# Minibinder variants against MlaB

The target is MlaB, a lipid asymmetry maintenance protein from Enterobacterales. Its binding site is a mostly helical surface with adjoining loops, which a 91-residue minibinder meets with three strands and several loops of its own.

Target sequence: MSDALRWECQPPLLTLHGDLDRETLLPVWDARKTLLAGVTRLDVSGLARVDSSGLALLVHLRQEASQQGASLTVEGITDRLSTLIALYNLQDIIPANTDAVSVSQ

Starting binder sequence: SNNNKRVEVEVTVLKDPLGYLIVDIYENGEKVGGLLLPLKESDYPINIKYLSKEQYKAIKKEFKKAMKKLPKKRAKILRKYLKELKKIADQ

The predicted pose of the binder on its target:
């Protein structure tokens, strides 16, 4: 069952909810310039599903923010999304939880 | 008998305004990896650490098919990606 993609924009935070996939991604793509204005944090914890097309959109949003001189941090990456990011070798582009507890001190 | 993994690659062109190439790599029917590559001129580095020669050959085959269906500018981008992927496979 596919839920509609929804978002809340409260700069510096942009929050996504529902499913981000081939069928749902176009509204965010179309609105991307407006959605990213003044945004430095992208919360994806509310995404129940992300497919490879949706992941490509997330990569693009980070790249577009970088081109505008901003650093877009992706927050709330679920285990499922983290697995997908690793499958496409995108950890350096969309860092998941990179807690470096072994180097404390 | 041959213990070789059966390697298949699917290449999907995101034709909407996003403009990405999705490469999915399968071994014995199981997706084992993939690439998300922009279809525009960029200095985007390919971050894959390892690529077998069999995987590279399968990617090259599918890229040749995709290049026949793409405008020359986009086909040139795929050719550039193939050069970088060959370097990784030859490591």
């Amino acid at each position: 069952m596919s839920d509609a993609l929804r978002w809340e924009c409260q700069p510096p935070l942009l929050t996504l909810h529902g499913d981000l996939d081939r069928e749902t991604l176009l509204p965010v793509w179309d609105a991307r310039k407006t959605l990213l204005a003044g945004v430095t944090r992208l919360d994806v914890s509310g995404l129940a599903r992300v497919d490879s097309s949706g992941l490509a959109l997330l990569v693009h949003l980070r790249q577009e923010a970088s081109q505008q001189g901003a650093s877009l941090t992706v927050e709330g990456i679920t285990d499922r999304l983290s697995t997908l990011i690793a499958l496409y070798n995108l950890q350096d582009i969309i860092p998941a939880n990179t807690d470096a507890v072994s180097v404390s001190q | 008998s041959n213990n070789n993994k059966r390697v298949e690659v699917e290449v999907t062109v995101l034709k909407d305004p996003l403009g990405y190439l999705i490469v999915d790599i399968y071994e014995n029917g199981e997706k084992v990896g993939g690439l998300l590559l922009p279809l525009k001129e960029s200095d985007y580095p390919i971050n894959i650490k390892y690529l077998s020669k069999e995987q590279y050959k399968a990617i090259k085959k599918e890229f040749k098919k995709a290049m026949k269906k793409l405008p020359k500018k986009r086909a040139k981008i795929l050719r550039k990606y193939l050069k970088e992927l060959k370097k990784i496979a030859d490591q």

At one end of the site, binder loop residues P17 and L18 rest against target W29. In the middle, binder L14, Y20, I22 and L36 cover the helix that carries target S52, S53, A56 and H60. The binder's third strand runs beside target L87 and Y88, and binder Y44 and I48 reach target I93 and N89, respectively.

All structures and effects on binding described here are computational predictions, not laboratory measurements. Every edit is made in the binder, and each mutant is compared with the parent sequence, meaning the best design up to that point.

## The third strand and the loop facing target W29

Given G34->F + Y44->I, the model expects greatly diminished binding. In the parent sequence, binder G34 forms a backbone-to-backbone hydrogen bond with target L87, and binder Y44 lies against target I93. The mutant cannot be placed reliably on the target, so its contacts are unknown. One edit adds bulk where the backbones meet and the other removes an aromatic ring, and this mutant alone cannot separate their effects.

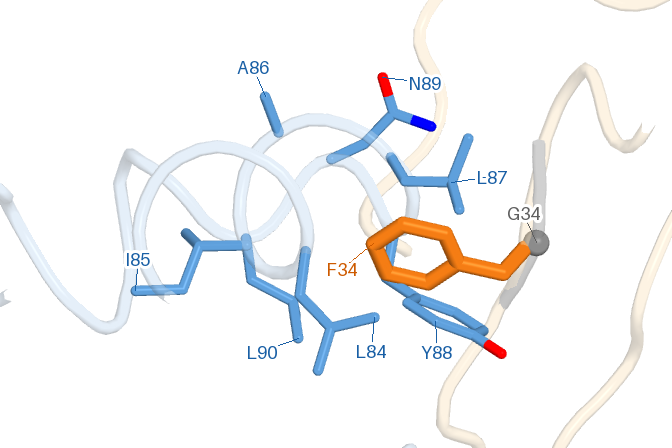
G34->F is overlaid on the parent pose near target L87, Y88 and N89, with the old side chain in gray, the new one in orange and target residues in blue. Dashes in these pictures mark polar contacts in a single prediction; some don't hold up in repeat predictions, and the text doesn't count them.

Taken on its own, G34->F appears to strongly disfavor binding in the model. Again there is no dependable pose, so this edit suffices for a large loss even with binder Y44 intact. Glycine has only a hydrogen for a side chain, and a phenyl ring probably prevents the close approach needed for the backbone bond to target L87.

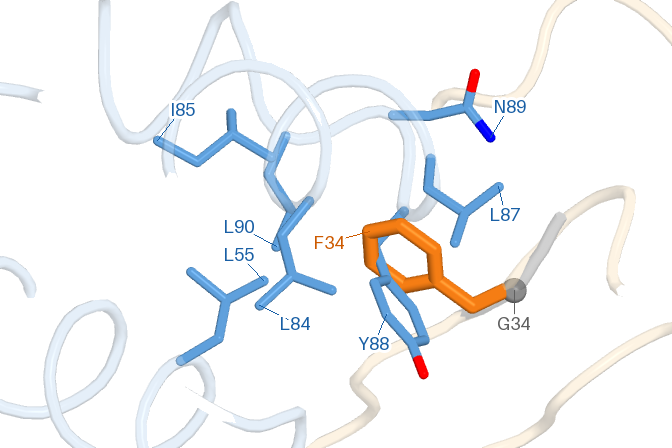
G34->F alone is overlaid on the parent pose among target L55, L87, Y88 and L90.

The P17->R mutant looks like neither a better nor a worse predicted binder than the parent sequence. Proline in this binder loop touches target L26 and W29. Arginine keeps the W29 contact, gives up L26 and forms a salt bridge with target D30. Exposed salt bridges often contribute little because water competes for both charges, so this one may only repay the lost packing. The edit is not kept.

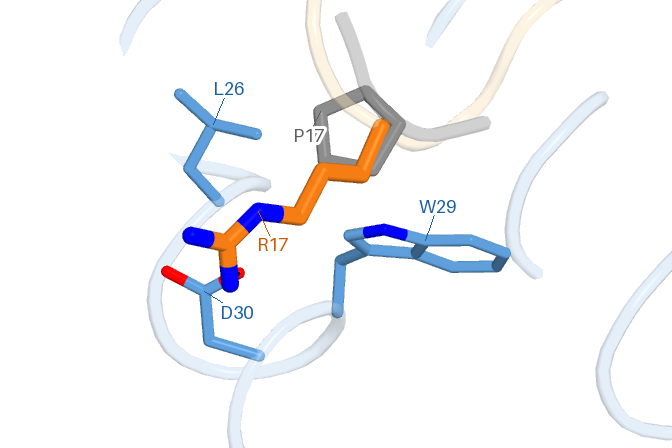
P17->R is shown with target L26, W29 and D30.

Our model suggests that G34->K hinders recognition of the target. Where glycine bonds to the backbone of target L87, lysine leaves the binder's placement uncertain. The penalty is milder than with phenylalanine, perhaps because a flexible chain can bend partly out of the way.

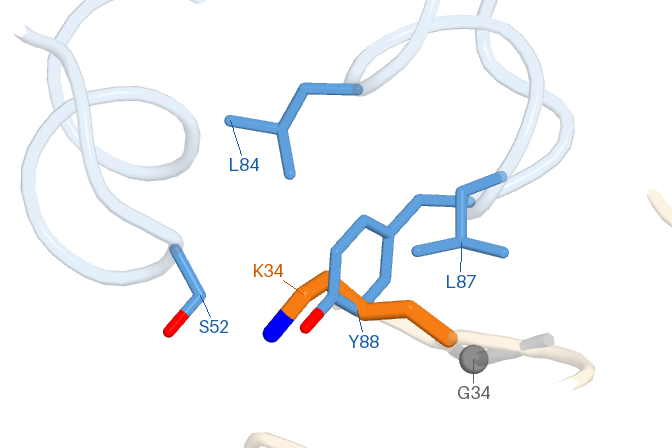
G34->K is overlaid on the parent pose beside target S52, L84, L87 and Y88.

When you put G34->L into the binder, predicted affinity for the target falls sharply. Leucine might seem a natural partner for target L87, yet it too yields no trustworthy complex. Aromatic, charged and aliphatic replacements all lose, which suggests a lack of room or a backbone shape that favors glycine. The starting design remains the parent sequence.

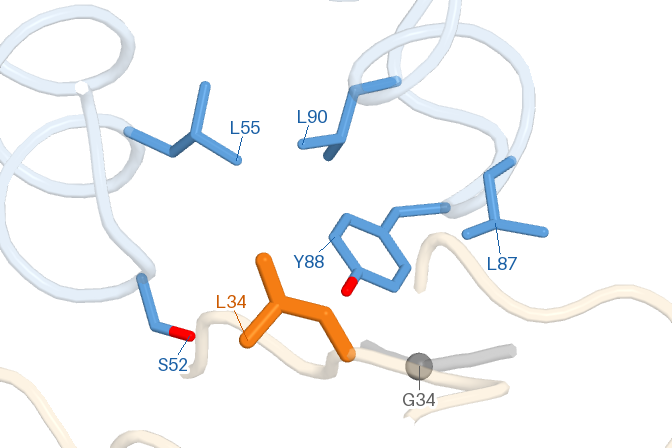
G34->L is shown with target S52, L55, L87, Y88 and L90.

## The helices bearing target W29 and H60

Given P17->E + K40->Y, the model expects improved binding. Binder E17 still touches target L26, and a backbone hydrogen bond to target W29 replaces proline's packing there. Binder K40 has no consistent partner, whereas Y40 both leans on target H60 and hydrogen-bonds to it, as a ring tipped with a hydroxyl can. Elsewhere, binder Y20 gains a hydrogen bond to the same histidine, and binder P45 meets target I93. Either edit or both could be responsible, and both enter the parent sequence.

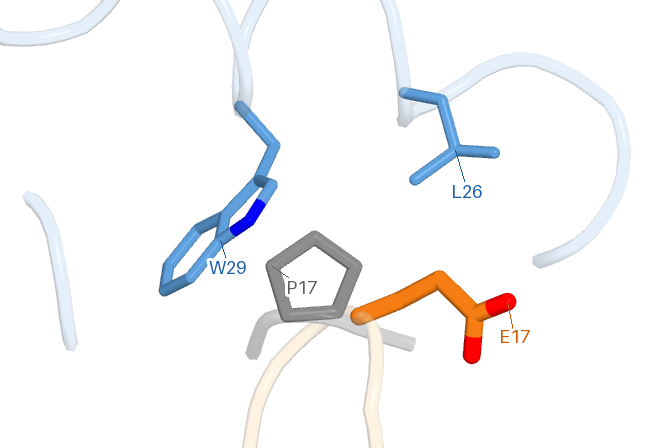
P17->E is shown beside target L26 and W29.

Taken on its own, Y20->F appears to disfavor modelled binding. On the binder's second strand, Y20 sits against target A56 and H60 and hydrogen-bonds to H60. Phenylalanine keeps that packing and adds target V59, but has no hydroxyl to make the bond. New hydrogen bonds link the binder L18 backbone to target H60 and binder Y40 to target Q63, while binder P45 leaves target I93. The gains apparently do not cover the losses.

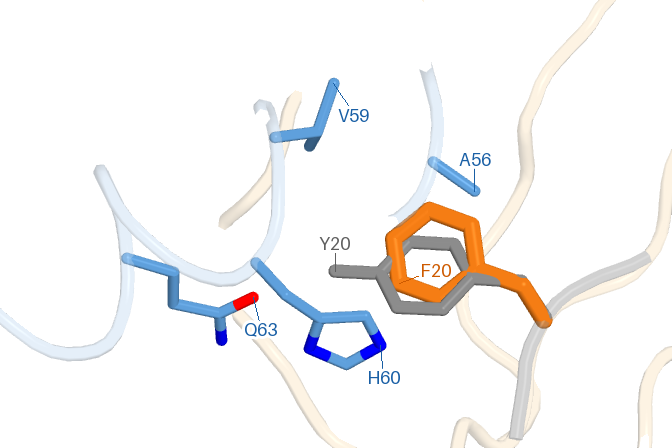
Y20->F is shown with target A56, V59, H60 and Q63.

The Y20->R mutant looks like a worse binder than the parent sequence in the prediction. Arginine touches target H60 and hydrogen-bonds to both H60 and Q63, but loses tyrosine's contact with target A56. Binder Y44 also parts from target V59, and binder P45 from target I93. Hydrogen bonding alone seems insufficient here, and tyrosine, which also offers a flat nonpolar face, stays.

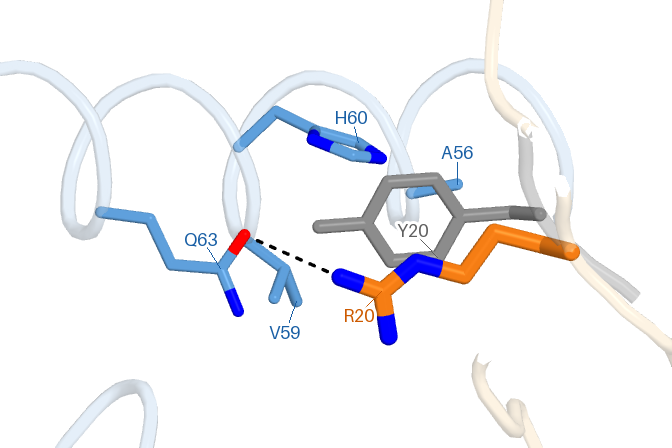
Y20->R is drawn against target A56, V59, H60 and Q63.

## The flanks of the site

Our model suggests that L35->E + I48->S severely hinders recognition of the target. In the parent sequence, binder L35 on the third strand only grazes target Y88, while binder I48 rests on target N89. The mutant has no reliable bound arrangement. Replacing two hydrophobic side chains with polar ones could weaken the interface or the binder's own fold, but neither edit can be singled out.

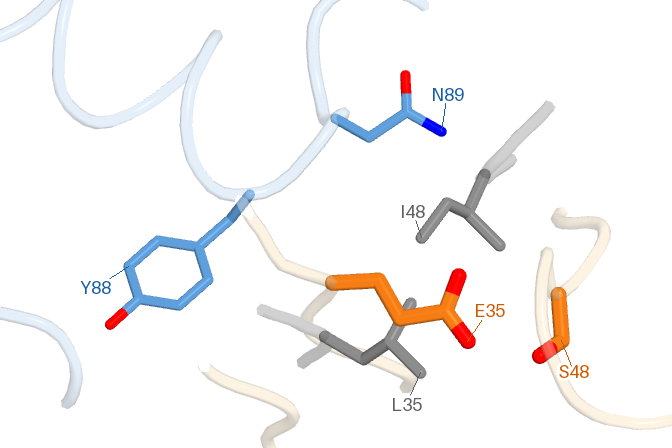
L35->E + I48->S is shown with target Y88 and N89.

When you put K15->P into the binder, computed affinity holds. Lysine at this loop position makes no lasting contact with the target, while proline touches target R22. The loop seems to tolerate the more rigid residue, but the added contact brings no evident benefit, and the parent sequence keeps lysine.

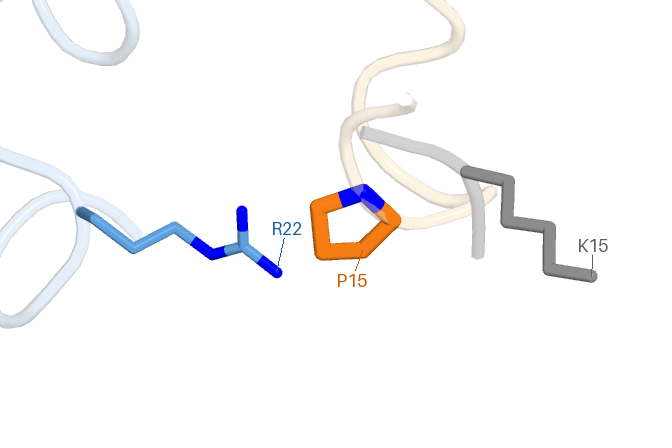
K15->P is shown next to target R22.

Given L18->R + Y44->F, the model expects diminished binding. Binder L18 nestles among target L25, W29, A56 and L57. Arginine abandons this hydrophobic patch for a salt bridge with target E64 and a hydrogen bond to target Q67. Binder F44 preserves tyrosine's contacts with target V59 and I93. Meanwhile, binder I22 picks up target S53 and binder I48 loses target N89. The vacated patch is a plausible cause, although neither edit is tested alone.

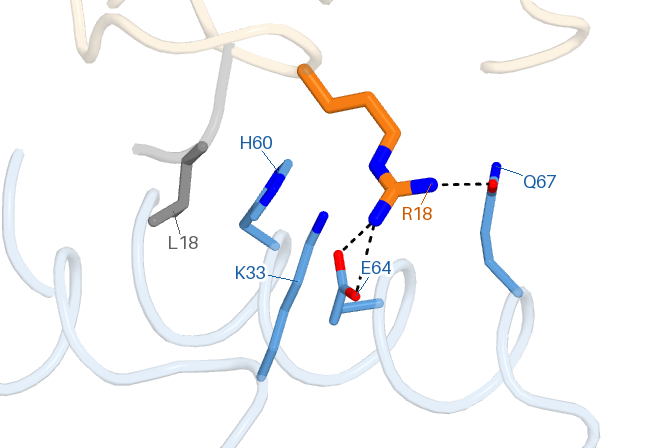
L18->R is shown with target K33, H60, E64 and Q67, with the parent binder overlaid on the mutant pose.

## The central helix and its neighbors

Taken on its own, L36->I appears to favor binding in the model. Both side chains reach from the third strand to target L55, A56, Y88 and L90, so the contacts do not explain the gain. Isoleucine branches closer to the backbone and generally suits strands, which might steady this one or fill the hydrophobic space more snugly. The edit joins the parent sequence.

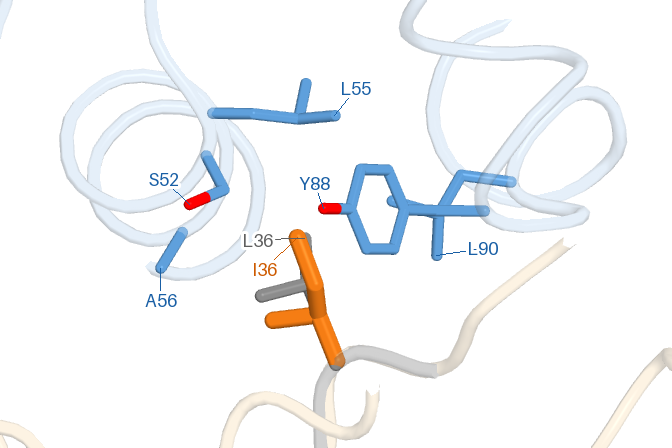
L36->I is shown among target S52, L55, A56, Y88 and L90.

The L18->Y + I48->L mutant looks level with the parent sequence in predicted binding. Binder L18 touches target L25 and W29, whereas tyrosine turns to target H60. Binder L14 and K15 now contact target W29, and K15 forms a salt bridge with target D30. At binder position 48, packing against target N89 dwindles to a light touch. These shifts may cancel out, and neither edit is carried forward.

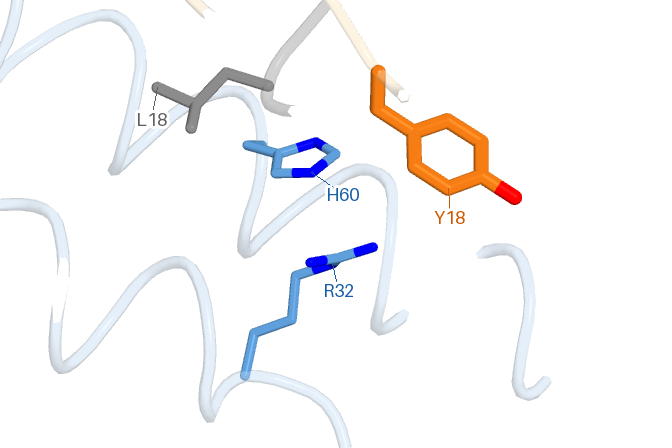
L18->Y is shown near target R32 and H60, with the parent binder overlaid on the mutant pose.

Our model suggests that Y20->F, now made alongside binder I36, greatly hinders recognition of the target. The ring still lies on target A56 and H60, but the hydrogen bond to H60 disappears. This time no new contacts arise elsewhere, which may be why the loss is larger than before. Both backgrounds point to a useful role for the tyrosine hydroxyl.

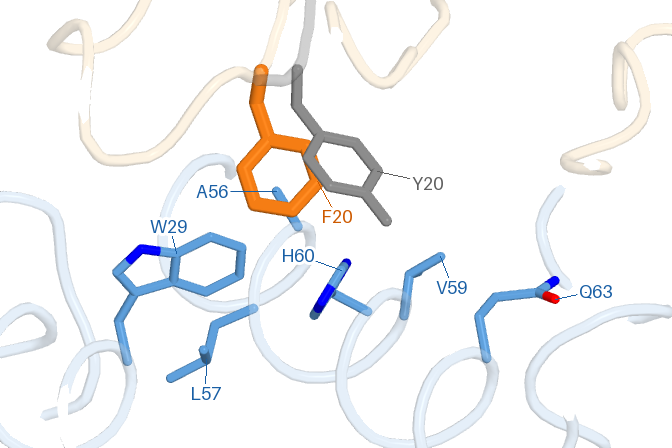
Y20->F is shown with target W29, A56, V59, H60 and Q63.

When you put L18->W into the binder, expected affinity stays about the same. Tryptophan retains leucine's contacts with target L25 and W29 and extends to target H60. The patch evidently has room for a larger hydrophobic group without rewarding it, so leucine remains.

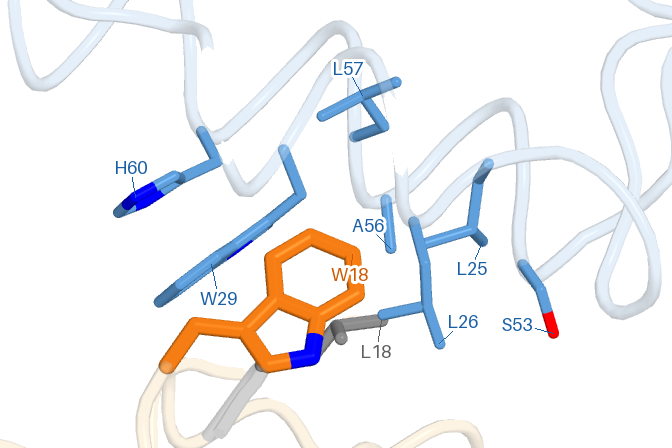
L18->W is shown among target L25, W29, A56, L57 and H60.

## The stretch from target L87 to I93

Given Y44->E, the model expects weaker binding. Binder Y44 lies against target I93, whereas glutamate loses that contact and merely brushes target Q63. Binder Y20 gains a contact with target W29, apparently too little to compensate. A charged carboxylate is probably a poor substitute for a ring beside isoleucine, and the parent sequence keeps tyrosine.

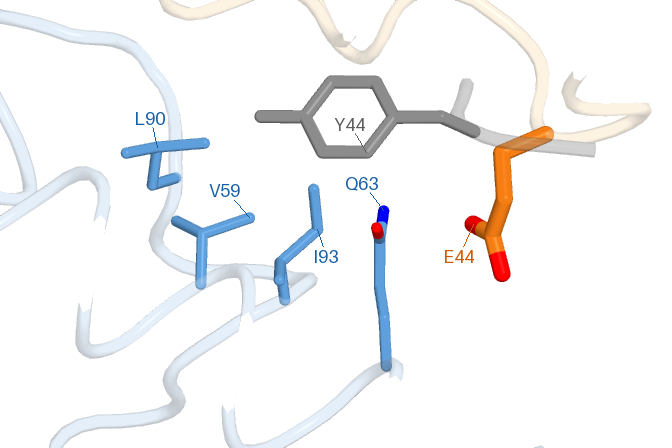
Y44->E is shown with target V59, Q63, L90 and I93.

Taken on its own, K31->F appears to favor predicted binding. On the third strand, binder K31 touches target L87 and hydrogen-bonds to target Y88. Phenylalanine gives up the bond and packs against both residues. A ring likely covers this leucine and tyrosine surface better, without the cost of partly burying a charge. The edit is kept.

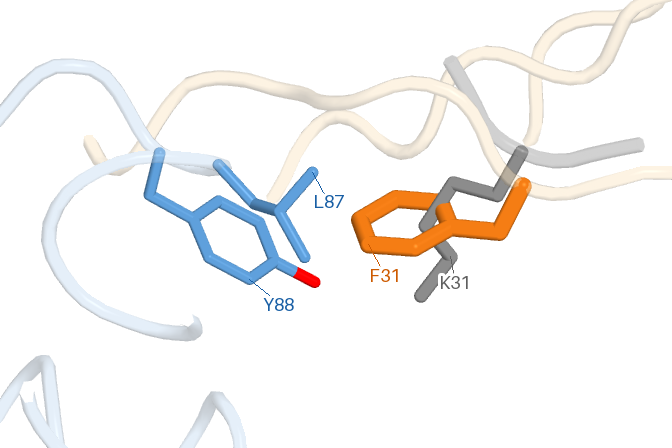
K31->F is shown beside target L87 and Y88.

## The whole interface

The best design overall carries P17->E + K31->F + L36->I + K40->Y. It is predicted to bind far better than the starting design, and its interface is modelled with confidence.

Final binder sequence: SNNNKRVEVEVTVLKDELGYLIVDIYENGEFVGGLILPLYESDYPINIKYLSKEQYKAIKKEFKKAMKKLPKKRAKILRKYLKELKKIADQ

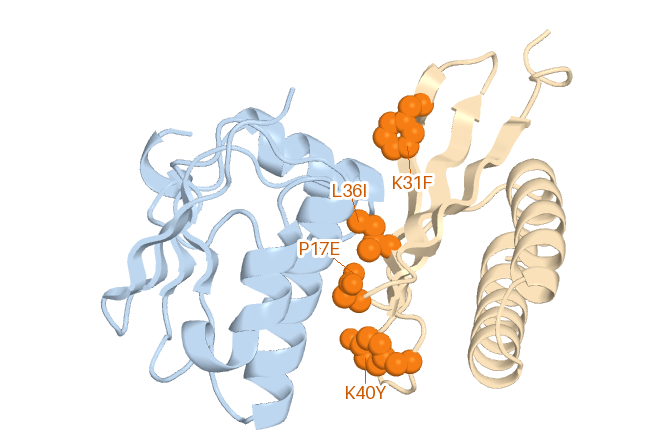
The whole final complex is shown with the target in pale blue, the binder in pale orange and the side chains that differ from the start as orange spheres.

The predictions favor a largely hydrophobic interface with a few well-placed hydrogen bonds. On the binder's third strand, they favor glycine at 34 for the backbone bond to target L87, phenylalanine at 31 over target L87 and Y88, and isoleucine at 36 against target L55, A56, Y88 and L90. Binder I22 and D24 also engage target Y88, though no mutant tests them.

Target H60 is best served by tyrosine at binder position 20, which supplies both packing and a hydrogen bond. Binder Y40 does likewise, although its benefit is seen only together with E17. At the flanks, the predictions favor a hydrophobic side chain at binder position 18 for target L25 and W29, where leucine is enough, and an aromatic ring at binder position 44 for target I93. Binder positions 15 and 17 appear more tolerant.

The predictions argue against enlarging binder G34, removing the hydroxyl or ring of Y20, and putting glutamate at position 44. Less certainly, because the evidence comes from paired edits, they also discourage charged or polar replacements for binder L18, L35 and I48.